# Fitting a nanobody to a helical face of a DUF2478 protein

The surface this nanobody covers is built from helices, and it mixes exposed aromatic rings with acidic, basic and small polar side chains. It belongs to a DUF2478 domain-containing protein from unclassified Betaproteobacteria. All structures and binding changes here come from computation, with none measured in an experiment.

Target sequence: MEGDIMKRKFQLLPGVVQVSLEHGETPVDIVPVLSDAAKLARAKRRQDLLVVSGLGDPATSQAVSTAIEEIYALGAPPPFRIAFVACMLPQYNVYHFAERYAQRFGIVAKVLVSLRDAKDWLGLREDLRSAVVQR

Starting nanobody: DVQLQESGGGSVQAGGSLTLSCTASGLNVRSSSMGWYRQAPGKERELIATIRSSGRAFYKDSVQGRFIITRDNTGDNTKSTVTLQMNRLKPEDTAVYYCNTIDFDTREETWGQGTRVTVSS

A model of the two together, with the target as the first chain:
């Protein structure tokens, strides 16, 4: 599996684990990616996931549904929120379906079309003015 | 289009068992999930159990260990039958139970007509 590299980047934000998905030569396997992100969120006391898609093959509805089932099986403390950032229509359609599917497991999911909107929905603030003033 | 036929249900005393059955036809077996939901009076419909064509199943915590979902995909790729074996029934299991199918390729969802289960003390 390491020879078929699929790039994923995890980033810890206040209350959130961000995972960035990048296109590789093989389809993105979102199941282990989201499962690992949820495990990291639990370990680092984050209740929210931020999933950022890149330009590439979208995850399938079947894979995202499986990932949601795996997150539920972890028994993570509720409430658990997942923001999906889509930049292509097929990604949006998959993640829109994922919103409805996650609700069946008590997981709050939302698809958004920009990183800014997703961070706003998760209650994250990038206060560039405050950061600049304090420096 | 997917057609669902549900059977089973009825009344049973607490501690008893019931089996629900649902046959789906016109289904793409390989791309589908089947499951059971229930709706008690005054409550929202809730997921009870789902099962993939592979036989992989998931259960709501409240029924884990008491309910068993199984799926038989015999025949061609257009038919499936799921059963829900409900053991050690409690009065709070009283509800209308709905069979459900989801096709993950088309994202279509189909619901059964519902089957009443009553568990008396």
């Amino acid at each position: 599996m390491e020879g078929d590299i699929m790039k994923r980047k995890f980033q810890l934000l206040p209350g959130v684990v961000q995972v960035s998905l990048e296109h590789g030569e093989t389809p993105v396997d979102i199941v282990p990616v989201l499962s690992d992100a949820a495990k990291l969120a639990r370990a680092k006391r984050r209740q929210d996931l931020l999933v950022v898609s890149g330009l590439g093959d979208p995850a399938t509805s079947q894979a995202v549904s499986t990932a949601i089932e795996e997150i539920y099986a972890l028994g993570a403390p509720p409430p658990f929120r997942i923001a999906f950032v889509a930049c292509m229509l097929p990604q949006y359609n998959v993640y829109h379906f994922a919103e409805r599917y996650a609700q069946r497991f008590g997981i709050v999911a939302k698809v958004l079309v920009s990183l800014r909107d997703a961070k706003d929905w998760l209650g994250l603030r990038e206060d560039l003015r405050s950061a600049v003033v304090q420096r | 289009d997917v057609q669902l036929q549900e059977s089973g249900g009825g009344s049973v005393q607490a501690g008893g068992s019931l089996t629900l059955s649902c046959t789906a036809s016109g289904l793409n077996v390989r791309s589908s999930s089947m499951g059971w939901y229930r709706q008690a009076p005054g409550k929202e419909r809730e997921l009870i159990a789902t099962i993939r064509s592979s036989g992989r199943a998931f259960y709501k915590d409240s029924v884990q260990g008491r309910f068993i979902i199984t799926r038989d995909n015999t025949g061609d790729n257009t038919k499936s039958t799921v059963t829900l074996q409900m053991n050690r029934l409690k009065p709070e299991d009283t509800a209308v139970y709905y069979c459900n199918t989801i096709d993950f390729d088309t994202r279509e969802e189909t619901w059964g007509q519902g089957t009443r289960v009553t568990v008396s003390s």

Numbering runs sequentially along each chain, rather than by an antibody scheme. Every substitution is made in the binder, and each mutant is compared with the template, the best design up to that point.

## 1. Tyrosine at position 52

Q: In CDR2, the binder's Arg52 hydrogen-bonds to target Thr66 and forms a salt bridge with target Glu69. What does p.Arg52Tyr do?

A: Predicted binding is weaker, and the template stays. The mutant cannot be placed reliably on the target. Tyrosine can donate a hydrogen bond, but it lacks the positive charge that probably matters beside Glu69.

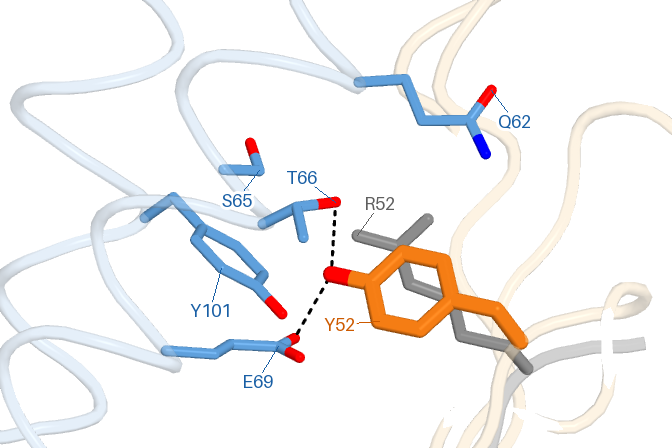
The p.Arg52Tyr site, with the old side chain in gray, the new one in orange and target Gln62, Ser65, Thr66, Glu69 and Tyr101 in blue. Dashes in these pictures mark polar contacts in a single prediction; the text counts only contacts that most of the models share.

## 2. Glutamine at position 107

Q: The binder's Arg107, in CDR3, hydrogen-bonds to target Ser61 and lies against target Asn93 and Phe97. How does p.Arg107Gln fare?

A: Predicted affinity increases greatly, and this mutant becomes the template. Gln107 keeps the Ser61 bond and the Phe97 contact but leaves Asn93. A neutral amide may do the same work without the cost of partly burying a charge.

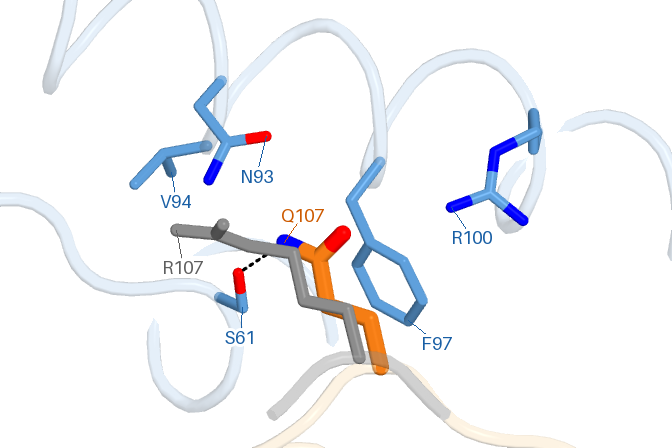
The p.Arg107Gln site with target Ser61, Asn93, Val94, Phe97 and Arg100.

## 3. Serine at position 50

Q: Thr50 in the binder's CDR2 only grazes target Phe105. What follows from p.Thr50Ser?

A: The substitution is expected to hurt and is dropped. Ser50 has no lasting contact with the target, although binder Asn100 gains a hydrogen bond to target Arg104. Threonine's methyl group may fill useful space beside Phe105.

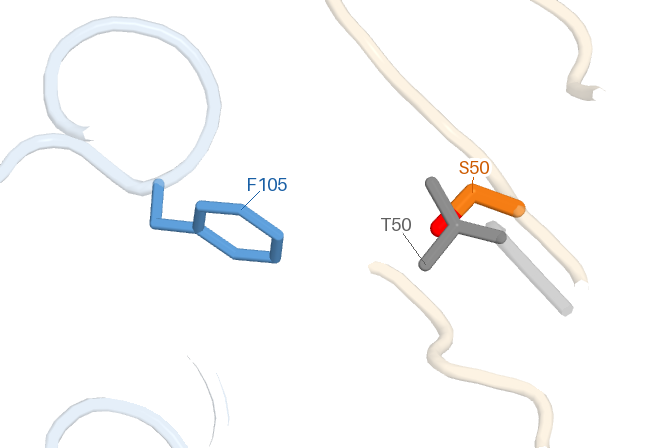
The p.Thr50Ser site with target Phe105.

## 4. Lysine at position 109

Q: The binder's Glu109, in CDR3, forms a salt bridge with target Arg104. What happens with p.Glu109Lys?

A: Predicted affinity decreases sharply, so Glu109 stays. No dependable model of the complex emerges. Reversing the charge likely turns attraction to Arg104 into repulsion.

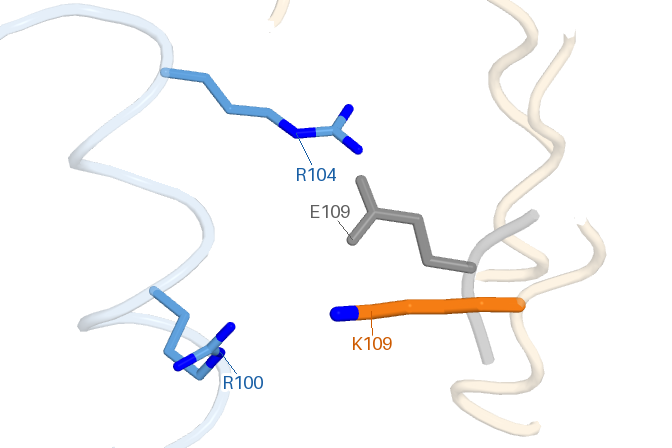
The p.Glu109Lys site with target Arg100 and Arg104.

## 5. Tryptophan at position 58

Q: Phe58 in the binder's CDR2 rests against target Glu69 and Ala73. What is the effect of p.Phe58Trp?

A: The template is kept, since predicted binding is much weaker. Trp58 contacts target Tyr72 and Phe105 instead. Binder Asn100 gains a hydrogen bond to target Arg104, while binder Tyr59 loses its backbone hydrogen bond to target Tyr72. The larger ring may push this edge of the binder out of position.

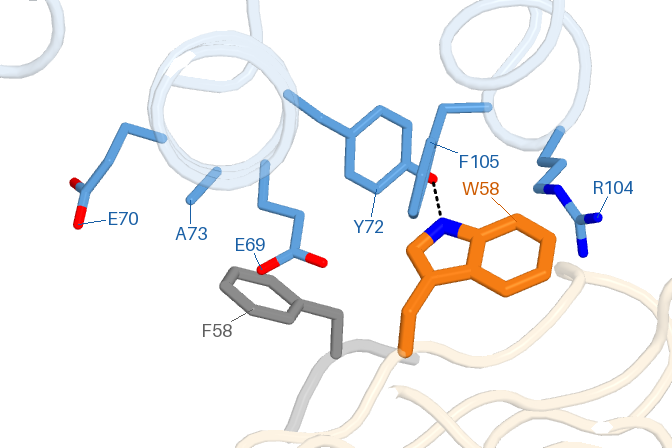
The p.Phe58Trp site with target Glu69, Glu70, Tyr72, Ala73, Arg104 and Phe105.

## 6. Serine at position 52

Q: The binder's Arg52 reaches target Thr66 and Glu69. Where does p.Arg52Ser lead?

A: It is expected to hurt badly and is set aside. The mutant's placement is uncertain. Serine is short and, like tyrosine, uncharged, so both results suggest that Glu69 needs a long, positive partner.

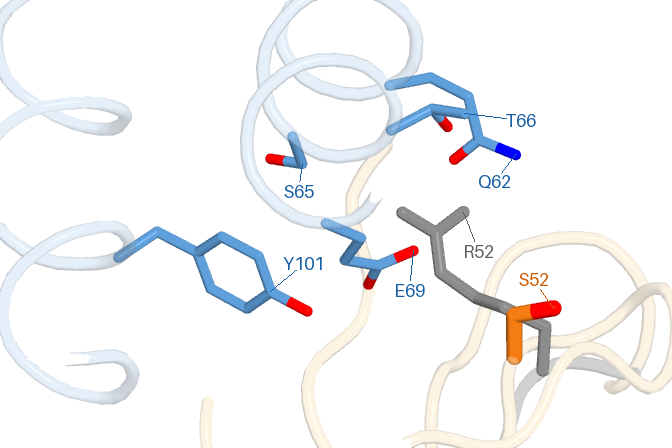
The p.Arg52Ser mutant laid onto the template's pose, with target Gln62, Ser65, Thr66, Glu69 and Tyr101.

## 7. Tyrosine at position 31

Q: In CDR1, the binder's Ser31 makes only glancing contact with target Gln62. What comes of p.Ser31Tyr?

A: Predicted affinity decreases, leaving the template unchanged. Tyr31 does settle against Gln62, so the contacts do not explain the loss. Touching more of the target is no guarantee of a better design.

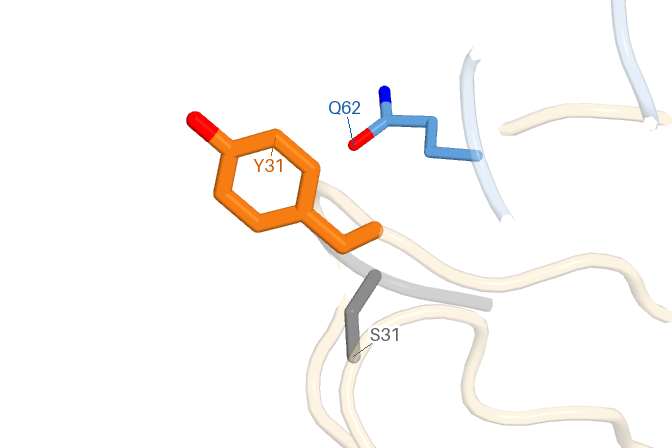
The p.Ser31Tyr site with target Gln62.

## 8. Glutamate at position 104

Q: The binder's Phe104, in CDR3, nestles among target Gln62, Ser65, Phe97 and Tyr101. How does p.Phe104Glu compare?

A: Predicted binding is far weaker, and the mutant is discarded. It finds no well-defined position on the target. Glutamate removes a flat ring from between the helices and brings a negative charge near target Glu69, and either could be costly.

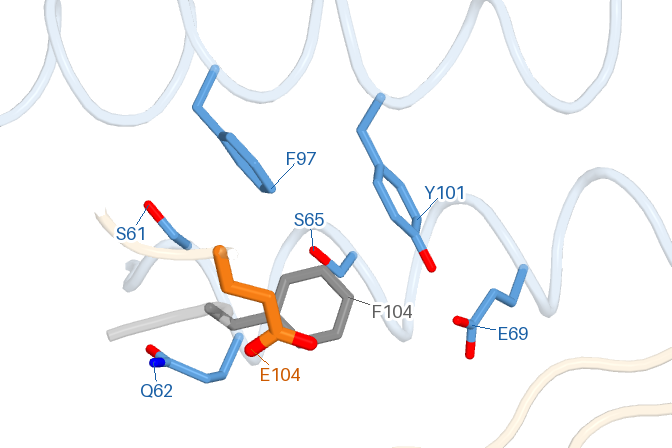
The p.Phe104Glu site with target Ser61, Gln62, Ser65, Glu69, Phe97 and Tyr101.

## 9. Tyrosine at position 33

Q: Ser33 in the binder's CDR1 has no consistent contact with the target. What does p.Ser33Tyr bring?

A: A large decrease in predicted affinity keeps Ser33 in the template. The modelled complex is unreliable, and there is no lost contact to blame. There may simply be too little room for a ring near target Glu69 and Tyr101.

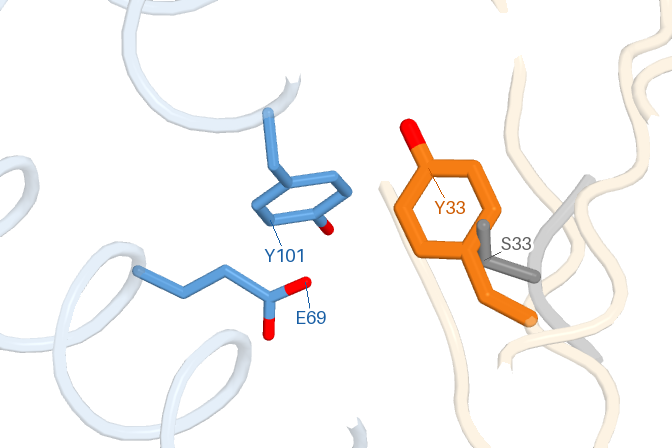
The p.Ser33Tyr site with target Glu69 and Tyr101.

## 10. Asparagine at position 58

Q: The binder's Phe58 lies over target Glu69 and Ala73. What does p.Phe58Asn do?

A: Predicted binding is about the same, and the template stands. Asn58 loses Ala73 but stays against Glu69 and hydrogen-bonds to it. The new bond may offset the lost surface, and an aromatic ring appears dispensable here.

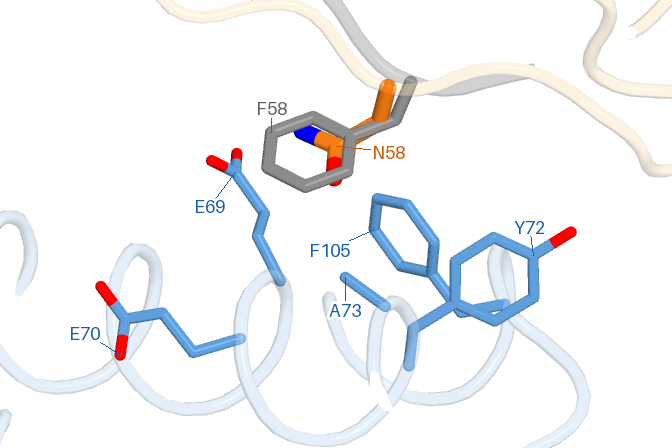
The p.Phe58Asn site with target Glu69, Glu70, Tyr72, Ala73 and Phe105.

## 11. Phenylalanine at position 102

Q: In CDR3, the binder's Ile102 sits against target Phe97, Tyr101 and Arg104. How does p.Ile102Phe fare?

A: The substitution is expected to hurt severely and is not kept. No trustworthy binding arrangement is found. Both side chains are hydrophobic, so the likely trouble is shape, with a broad ring crowding a space that suits isoleucine.

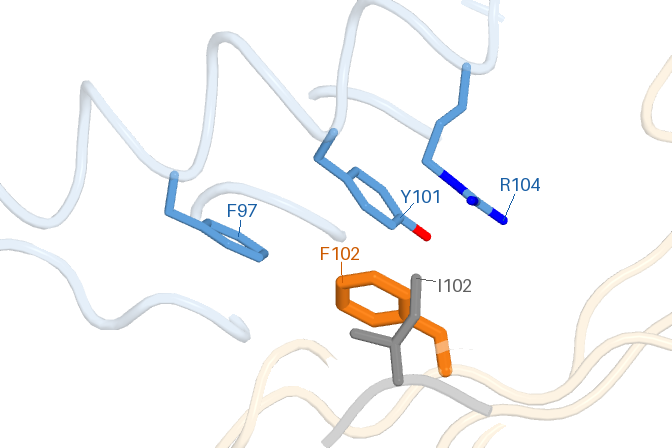
The p.Ile102Phe site with target Phe97, Tyr101 and Arg104.

## 12. Threonine at position 102

Q: What about p.Ile102Thr, at the same binder position facing target Phe97, Tyr101 and Arg104?

A: Predicted affinity again decreases steeply, and Ile102 stays. This mutant also lacks a reliable placement. Threonine branches like isoleucine but is smaller and polar, so the site seems to need both the right size and a nonpolar surface.

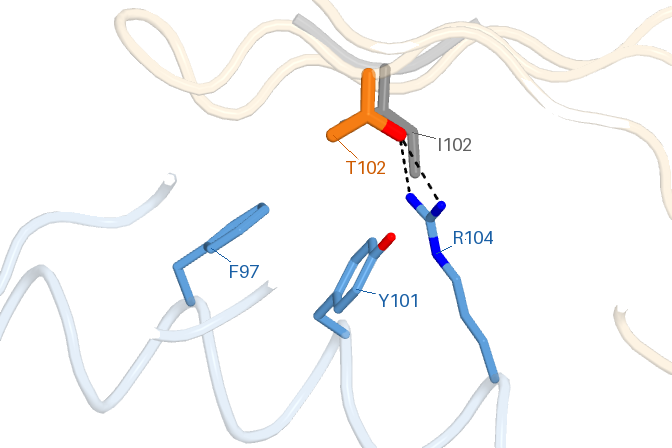
The p.Ile102Thr site with target Phe97, Tyr101 and Arg104.

## 13. Serine at position 104

Q: The ring of binder Phe104 touches target Gln62, Ser65, Phe97 and Tyr101. What follows from p.Phe104Ser?

A: With predicted binding much weaker, the template is retained. How the mutant would sit is unclear. Serine is neutral, so glutamate's charge is probably not the whole story at this position. What the two mutants share is the loss of the ring.

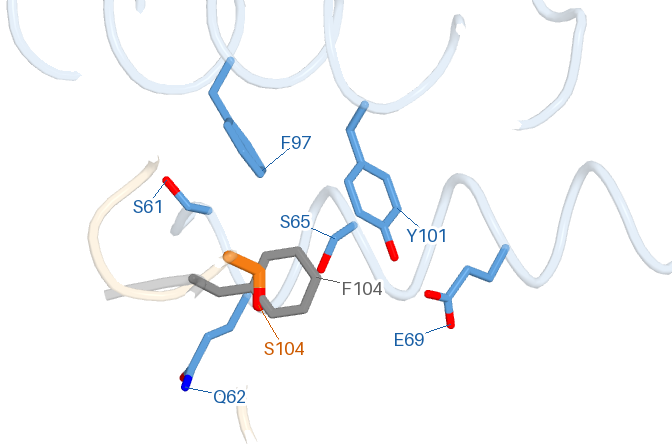
The p.Phe104Ser site with target Ser61, Gln62, Ser65, Glu69, Phe97 and Tyr101.

## 14. Tyrosine at position 100

Q: The binder's Asn100, in CDR3, just brushes target Arg104. What happens with p.Asn100Tyr?

A: It is expected to hurt greatly, so Asn100 remains. The prediction gives no convincing complex. Tyrosine can stack against arginine, but here its bulk may disturb the way binder Tyr37 and Glu109 hold that target side chain.

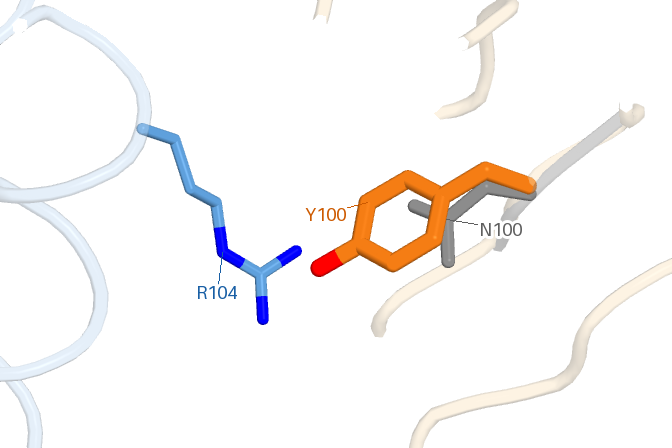
The p.Asn100Tyr mutant laid onto the template's pose, with target Arg104.

## 15. Glutamate at position 107

Q: The binder's Gln107 hydrogen-bonds to target Ser61 and leans on target Phe97. What is the effect of p.Gln107Glu?

A: Predicted affinity decreases markedly, and Gln107 is kept. Glu107 preserves both interactions and fits more closely against Ser61, so the contacts alone give no explanation. Since glutamine also outperforms arginine, a charge of either sign may be costly beside Phe97.

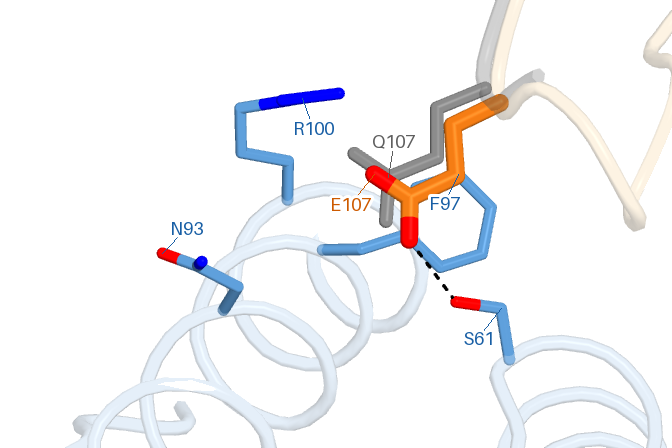
The p.Gln107Glu site with target Ser61, Asn93, Phe97 and Arg100.

## 16. Leucine at position 58

Q: Binder Phe58 covers target Glu69 and Ala73. What comes of p.Phe58Leu?

A: Predicted binding is stronger, and this mutant becomes the template. Leu58 keeps Glu69 and gives up Ala73, while binder Arg52 gains a hydrogen bond to target Ser65. A compact nonpolar side chain may let CDR2 seat better. That would fit tryptophan being too bulky, and asparagine being compact but less suited to packing.

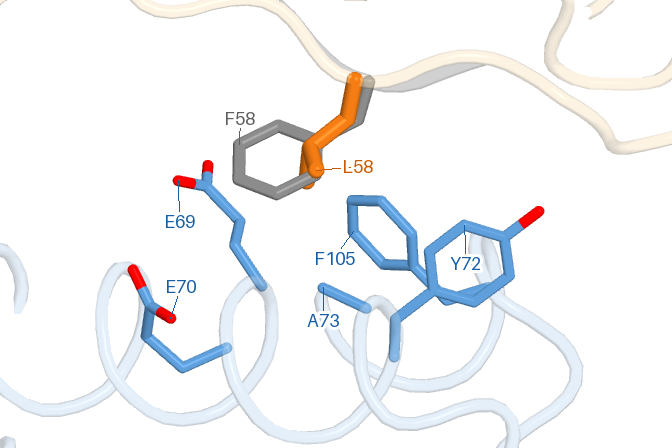
The p.Phe58Leu site with target Glu69, Glu70, Tyr72, Ala73 and Phe105.

## 17. Histidine at position 104

Q: Binder Phe104 fills the space bounded by target Gln62, Ser65, Phe97 and Tyr101. How does p.Phe104His compare?

A: The substitution is expected to help, and it enters the template. His104 keeps those neighbours and adds a hydrogen bond to Ser65 and a backbone-to-backbone bond with Gln62. Elsewhere, binder Arg52 bonds to target Gln62, binder Leu58 reaches target Phe105, and binder Tyr37 rests against target Arg104. Histidine probably suits this partly polar site because it offers hydrogen bonding along with the flat ring that glutamate and serine lack.

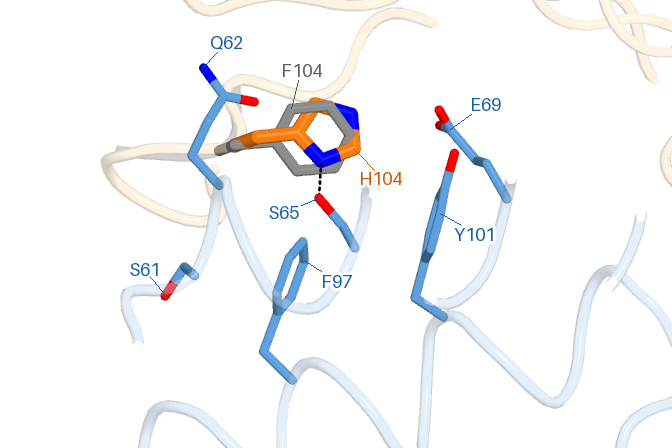
The p.Phe104His site with target Ser61, Gln62, Ser65, Glu69, Phe97 and Tyr101.

## What this target wants from a binder

The best design overall carries p.Arg107Gln, p.Phe58Leu and p.Phe104His. Its predicted binding is far stronger than that of the starting nanobody, and its interface is modelled with confidence.

Final nanobody: DVQLQESGGGSVQAGGSLTLSCTASGLNVRSSSMGWYRQAPGKERELIATIRSSGRALYKDSVQGRFIITRDNTGDNTKSTVTLQMNRLKPEDTAVYYCNTIDHDTQEETWGQGTRVTVSS

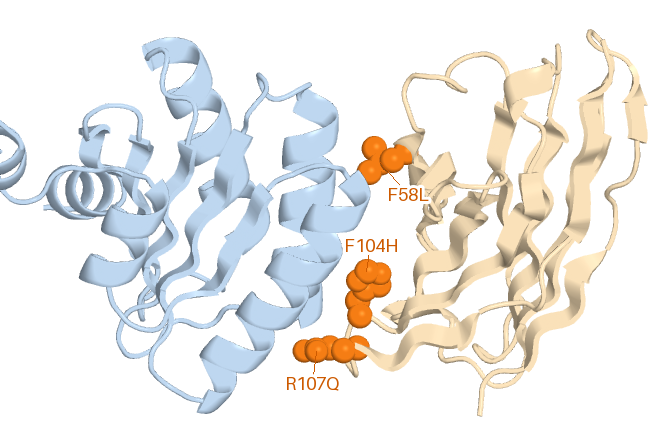
The whole final complex, with the target in pale blue, the binder in pale orange and the side chains that differ from the start as orange spheres.

Around target Phe97 and Tyr101, the predictions favor a closely fitted CDR3. That means isoleucine at binder position 102, a ring able to hydrogen-bond at 104, and a neutral amide at 107 reaching target Ser61.

They also favor complementary charges, with binder Arg52 facing target Glu69 and binder Glu109 facing target Arg104. At binder position 58, a medium-sized nonpolar side chain does best, lying against target Glu69, Tyr72 and Phe105, and binder Thr50 is worth keeping beside Phe105.

Other modelled contacts are untested by substitution. Binder Arg56 pairs with target Glu70, binder Tyr59 makes a backbone bond to target Tyr72, and the framework's Tyr37 and Leu47 cover the patch formed by target Arg104 and Phe105.

The predictions argue against breaking the salt bridges at binder positions 52 and 109, removing the ring at 104, putting a charge at 107, or making 102 small and polar. They also disfavor added bulk, since a new or larger ring at binder position 31, 33, 58, 100 or 102 is expected to weaken binding.